# A minibinder along the strand edge of an AsnC-type protein

The binder covers an exposed β-strand on its target, an HTH asnC-type domain-containing protein, along with a neighbouring helix and a hydrophobic patch. A strand from the 84-residue minibinder pairs with the target's, while its second and third helices cover the surface nearby.

Target: MILDKFDYALLMHLQKDCLTPLRELADAVHLSTASVQRRIQKLREHGYITGHTAILDPDKLNQVITIMVEVRVNKTHIADLDLLKQSFSRPEVQQCYYVTGEADFILILLVPSMSRFQALCDELFHCNSNVEWFKTTVVLDRVKVSLDVVNPEN

Starting binder: SYFERRKRALLAVLERLRGEDPALAAEMRTHLDEMLQHIKRVNEALAQGNAGKGPIHYFNFSRVDAVQFVAIELRKRGVDVSSV

In silico complex, binder last:
Amino acid sequence: MILDKFDYALLMHLQKDCLTPLRELADAVHLSTASVQRRIQKLREHGYITGHTAILDPDKLNQVITIMVEVRVNKTHIADLDLLKQSFSRPEVQQCYYVTGEADFILILLVPSMSRFQALCDELFHCNSNVEWFKTTVVLDRVKVSLDVVNPEN
Amino acid sequence: SYFERRKRALLAVLERLRGEDPALAAEMRTHLDEMLQHIKRVNEALAQGNAGKGPIHYFNFSRVDAVQFVAIELRKRGVDVSSV
Repeated sequence: MILDKFDYALLMHLQKDCLTPLRELADAVHLSTASVQRRIQKLREHGYITGHTAILDPDKLNQVITIMVEVRVNKTHIADLDLLKQSFSRPEVQQCYYVTGEADFILILLVPSMSRFQALCDELFHCNSNVEWFKTTVVLDRVKVSLDVVNPEN
Repeated sequence: SYFERRKRALLAVLERLRGEDPALAAEMRTHLDEMLQHIKRVNEALAQGNAGKGPIHYFNFSRVDAVQFVAIELRKRGVDVSSV
């Protein structure tokens, strides 16, 4: 599938508000509603649009503490690496990245309290023989948190 | 110390807030106390050399940072923290 300027414009609008009515999208990109509907269906089918979910405010939902954890692991085999990645698949782990540098993983955690974080550390790190060290940095302010993809045509 | 002065200023804000919004004051005091306790626990474990059990935990979060965290949260809730 090859994307044109209208496909990119639709993606940028939908990224801001996936509930934007079809008529409003059509007016914004200067296409018929039928054309917009067909384009969105293809974008979804080809995996350019992978989901549509609400974006929640963690502070209002009592997840007031954001913590970045750098994790160094004992490297053994690729299969062991895949199992380790699965061990970090917890609801409290908002993001998990396998990275270059001194650490092997960077995790972004959302927790309601430091006591809950301590319990999570026990489960994920202290009782995990694959973890060599971990470093905790507490986020003072979520200045900008976004999953937006920049418009590739800019 | 610089930490003690800032902690004292924050506690004065929380005491004043207790009259207006006791639930928020209690919530923020709990966060402060737990953060300070966690910092103390991690530093004590590091001083003891971790005894060869489990991973080394490095905690990049000072006592002054804990005061700053609570001050920022209070400011987000509309509380005046200019004294902190």

All structures here are predicted, and every binding outcome is computed from them rather than measured. Each mutant is built on and compared with the reference, the best design so far.

## Helix 2 and the target's helix

The first mutant combines E27L and R41T. Binder Glu27 grazes target Asn62 and Val64, and binder Arg41 grazes target Gln118. Together, the mutations appear neutral for predicted binding, so the start remains the reference. The leucine skims target Asn62 and the threonine makes no lasting contact, suggesting both positions are peripheral.

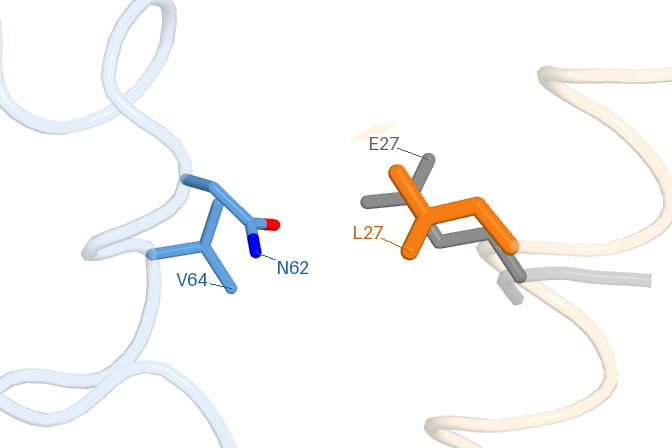
E27L beside target Asn62 and Val64, with the old side chain gray, the new one orange and target residues blue. These views use one predicted model apiece and draw its polar contacts as dashes; the text follows the consensus of the predictions, so the two can differ.

Next come E34Q and F61Y. Binder Glu34 hydrogen-bonds to the backbone of target Met114 and Ser115, while binder Phe61 rests on target Val138. The mutant is predicted to hold on more loosely than the reference. The tyrosine keeps its contact, but the glutamine bonds only to Ser115. A carboxylate may suit these backbone groups better, though neither mutation is tested alone.

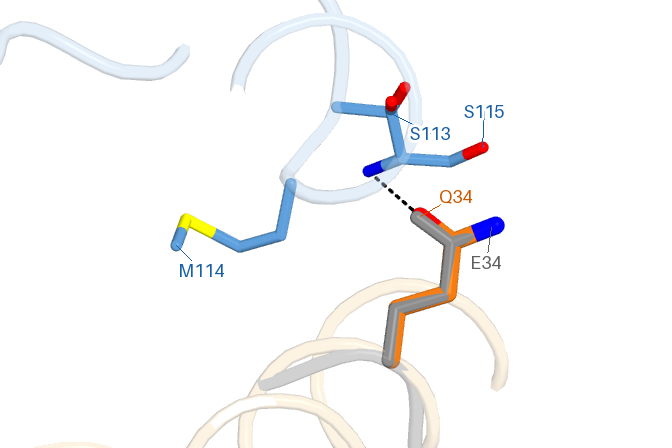
E34Q beside target Ser113, Met114 and Ser115.

E34Y replaces the same glutamate, and K76R replaces a lysine salt-bridged to target Asp141. This binder is expected to bind far more loosely. It cannot be placed reliably on the target, so there are no contacts to explain why.

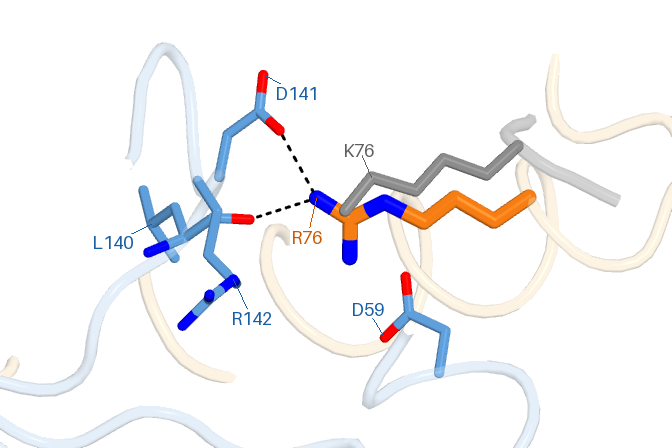
K76R with target Asp59, Leu140, Asp141 and Arg142.

## The paired strand and helix 3

I56S alters a residue whose backbone pairs with target Glu132 and Phe134, while K76T removes the lysine facing target Asp141. The predicted effect on affinity is detrimental. Serine keeps the pairing, but threonine loses touch with the target. The missing charge or serine's weaker preference for strands could be responsible.

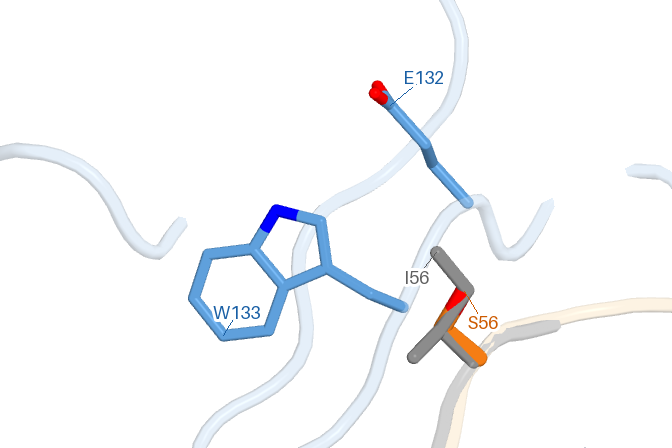
I56S beside target Glu132 and Trp133.

H57V and I72F follow. Binder His57 lies against target Phe134 and hydrogen-bonds to target Thr136, and binder Ile72 touches target Leu140 and Asp141. Modelled binding is level with the reference, which stays. Valine retains only Phe134 and phenylalanine only Asp141. Binder Lys76 also loses its salt bridge, so neither that bridge nor the histidine's hydrogen bond seems indispensable.

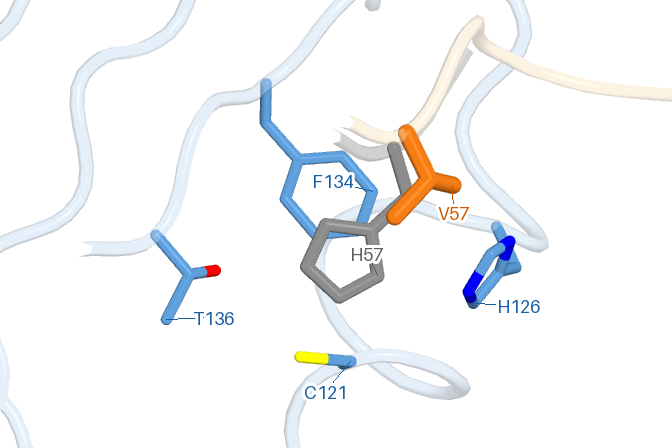
H57V among target Cys121, His126, Phe134 and Thr136.

F69W enlarges a ring that sits on target Ile65 and Leu140. It is predicted to strengthen binding and enters the reference. Tryptophan keeps both contacts and adds target Val64, probably because the broader indole covers more of this hydrophobic patch.

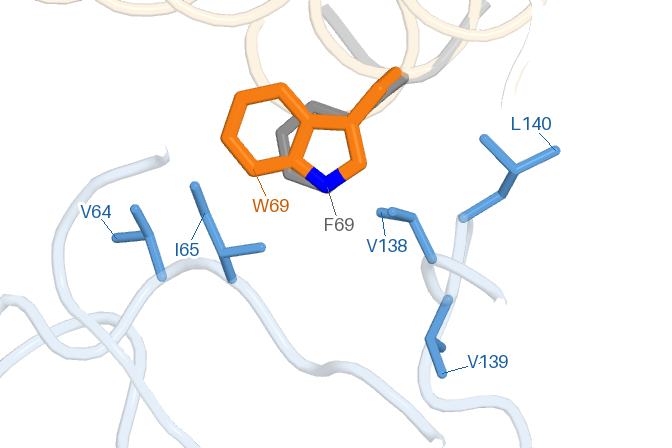
F69W against target Val64, Ile65 and Leu140.

P55M and Y58I come next. Binder Pro55 nestles among target Phe125, His126, Val131, Glu132 and Phe134, and binder Tyr58 lies on target Trp133 and Lys135. In the model, the pair appears to disfavor binding. Methionine loses Phe125 and Glu132, and isoleucine loses Trp133. Backbone pairing survives, pointing to poorer side-chain fit.

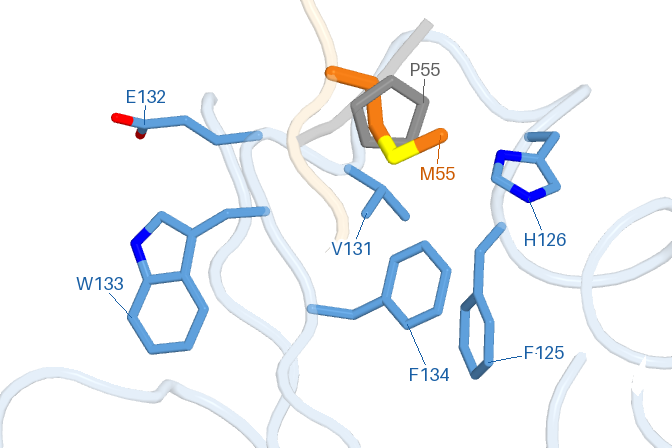
P55M among target Phe125, His126, Val131, Glu132 and Phe134.

Y58F trims that tyrosine's hydroxyl, and F59L shrinks a residue touching target Met114, Thr136 and Val138. The binder is predicted to hold on more tightly, and both mutations are carried forward. Phenylalanine preserves the tyrosine's contacts, leucine only brushes Thr136, and binder Asn60 gains contact with target Lys135 and a hydrogen bond to target Thr137. The strand may settle better, though neither mutation can be credited alone.

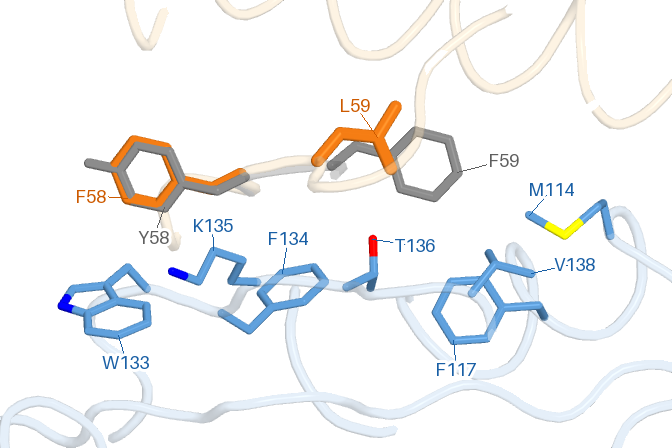
Y58F and F59L with target Met114, Trp133, Lys135, Thr136 and Val138.

Q68F and W69I change two residues on target Leu140, the tryptophan also covering target Val64 and Ile65. Much looser binding is expected. Phenylalanine finds no stable partner, and isoleucine touches target Val138 and Leu140 but leaves Val64 and Ile65. The shorter side chain probably cannot span the patch.

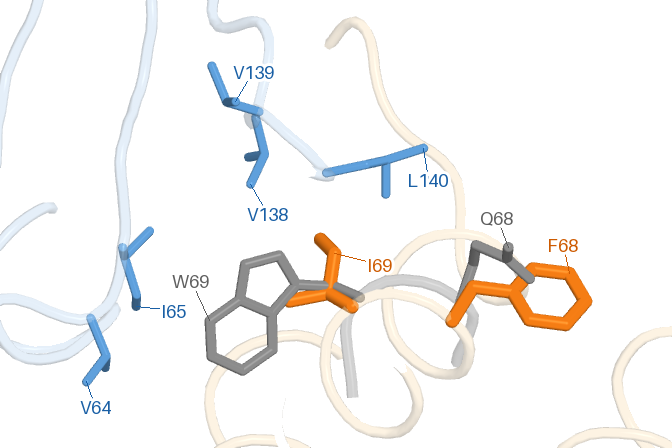
Q68F and W69I near target Val64, Ile65, Val138 and Leu140.

I56L revisits the backbone-paired isoleucine, while E73L removes a negative charge near target Asp59. The computed effect on affinity is unfavorable. Pairing persists and binder Leu73 skims target Val64, which binder Trp69 no longer covers. Disturbed packing, or the loss of a strand-favoring β-branch, may outweigh any relief from repulsion.

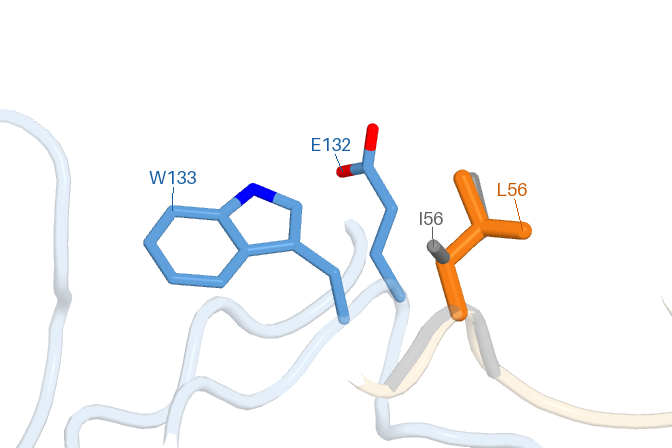
I56L beside target Glu132 and Trp133.

## Around the target's helix

H38L changes a histidine lying on target Met114 and Phe117, and E73Q neutralizes the glutamate near target Asp59. The result is a predicted gain in binding, and both join the reference. Leucine keeps those contacts and adds target Gln118, while glutamine grazes target Leu140. Better nonpolar packing and reduced repulsion are both plausible contributors.

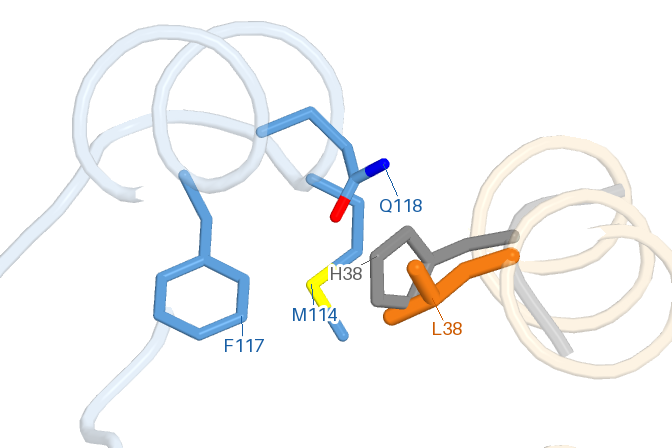
H38L against target Met114, Phe117 and Gln118.

P55W replaces the proline among target Phe125, His126, Val131 and Phe134, and H57F replaces the histidine on target Phe134 and Thr136. The pair is predicted to weaken binding greatly. Tryptophan retains only His126 and Phe134, phenylalanine hardly reaches Phe134, and binder Ile56 loses both backbone hydrogen bonds. The added bulk may pry this end of the strand away.

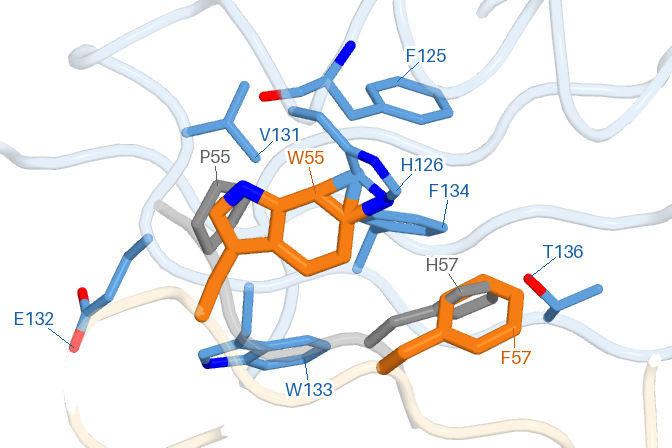
P55W and H57F with target Phe125, His126, Val131, Phe134 and Thr136.

E34P removes the glutamate bonded to target Met114 and Ser115, and I56K changes the residue paired with target Glu132 and Phe134. Together they appear to reduce modelled binding. Lysine maintains the pairing, but proline makes only glancing contact. Lost hydrogen bonds are a likely cost, perhaps alongside the lost β-branch.

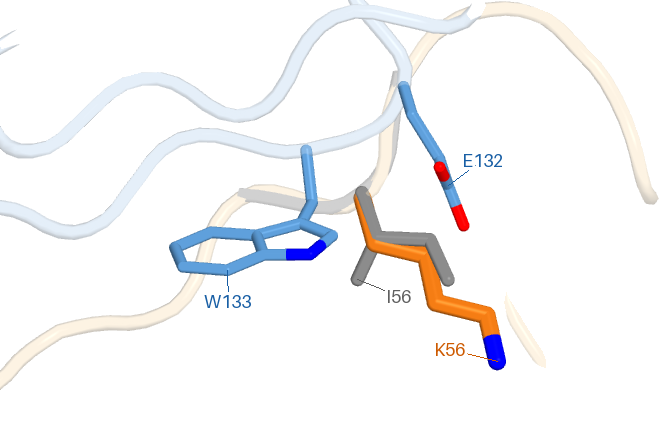
I56K beside target Glu132 and Trp133.

## The hydrophobic patch and the periphery

G54Y replaces a glycine that brushes target His126. W69Y replaces the indole that covers target Val64, Ile65 and Leu140 and now hydrogen-bonds to the backbone of target Val139. The predicted hold is looser than the reference's. Binder Tyr54 reaches target Glu132, but binder Tyr69 keeps only Leu140, again suggesting that coverage of the patch matters.

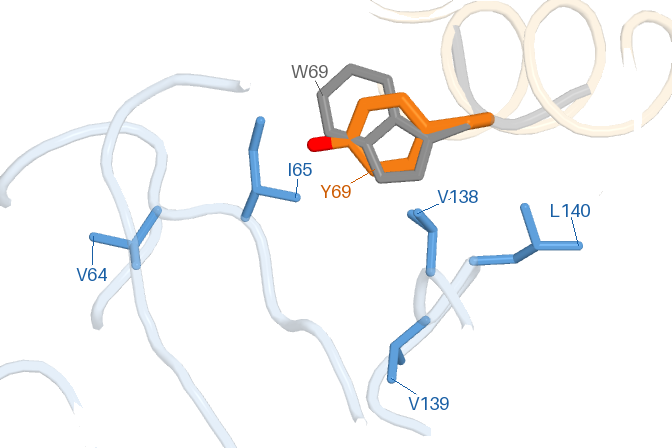
W69Y with target Val64, Ile65, Val139 and Leu140.

F58E changes the ring on target Trp133 and Lys135, while W69F returns that same tryptophan to phenylalanine. The binder is expected to bind more loosely. Glutamate loses Trp133, and phenylalanine gives up target Val64 and the bond to target Val139. Given the earlier F69W result, the reversal probably explains at least part of the loss.

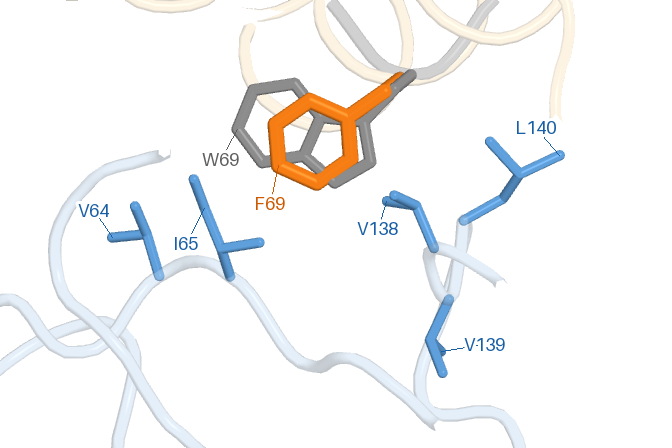
W69F with target Val64, Ile65, Val139 and Leu140.

L11K in helix 1 and A51G in a loop alter residues with no persistent target contact. No effect on affinity is expected, and the reference stays. Neither replacement engages the target, which probably explains the tolerance.

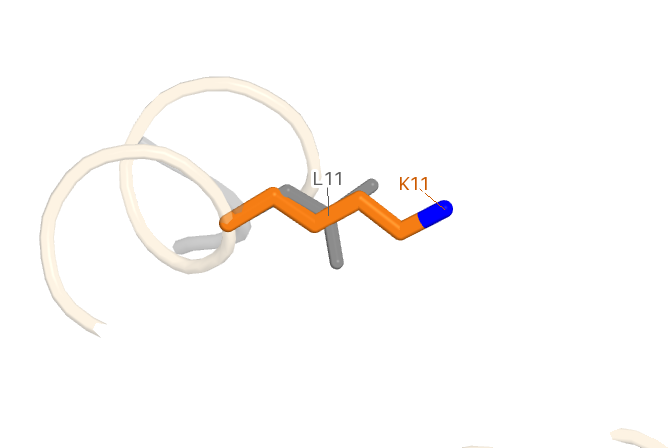
L11K, with no target residue close enough to draw.

I72W changes the isoleucine on target Leu140, and K76E reverses the charge paired with target Asp141. Computed binding shows a loss relative to the reference. Tryptophan trades Leu140 for Asp141, and glutamate sits near target Asp59 and Asp141. Charge repulsion is a likely cause, though altered packing may contribute.

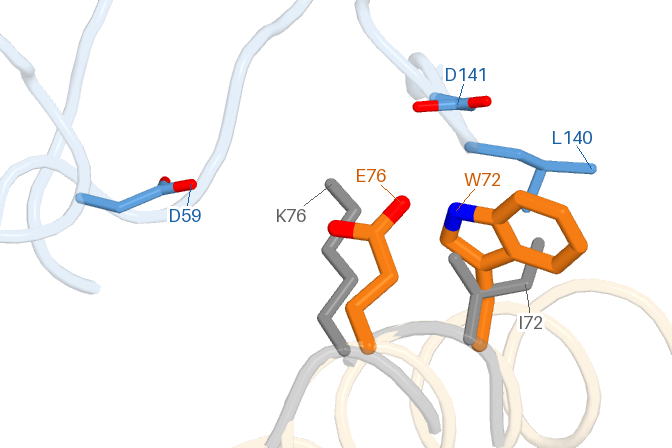
I72W and K76E near target Asp59, Leu140 and Asp141.

## What this target wants

The best design carries H38L, Y58F, F59L, F69W and E73Q. Its interface is modelled with confidence, and it is predicted to bind far better than the start.

Final binder: SYFERRKRALLAVLERLRGEDPALAAEMRTHLDEMLQLIKRVNEALAQGNAGKGPIHFLNFSRVDAVQWVAIQLRKRGVDVSSV

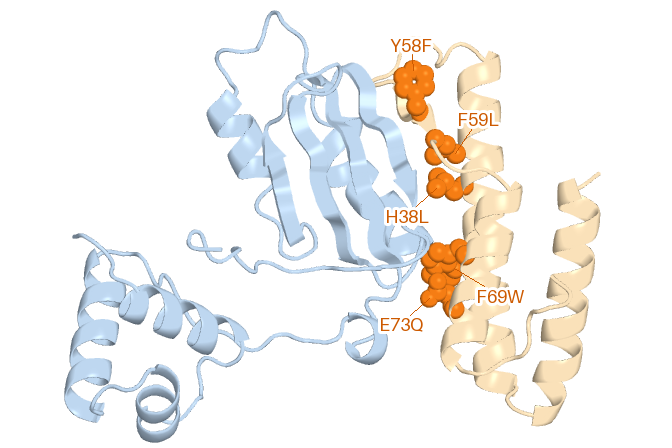
The final complex, with the target pale blue, the binder pale orange and side chains that differ from the start as orange spheres.

The predictions favor a binder whose residues 56 to 60 pair with the target's exposed strand, with a compact proline at 55, β-branched isoleucine at 56, an aromatic ring at 58 against target Trp133, and leucine at 59. On helix 2, they favor glutamate at 34 for the backbone of target Met114 and Ser115, and leucine at 38 for the adjacent nonpolar surface. On helix 3, they favor tryptophan at 69 across target Val64, Ile65 and Leu140, with neutral glutamine at 73 and lysine at 76 near the target's aspartates.

Only the tryptophan's benefit is isolated, and the other preferences are inferred from paired mutations. The predictions argue against smaller side chains at binder position 69, bulky rings at 55 and 57 together, loss of the carboxylate at 34, and negative charge facing target Asp59 and Asp141.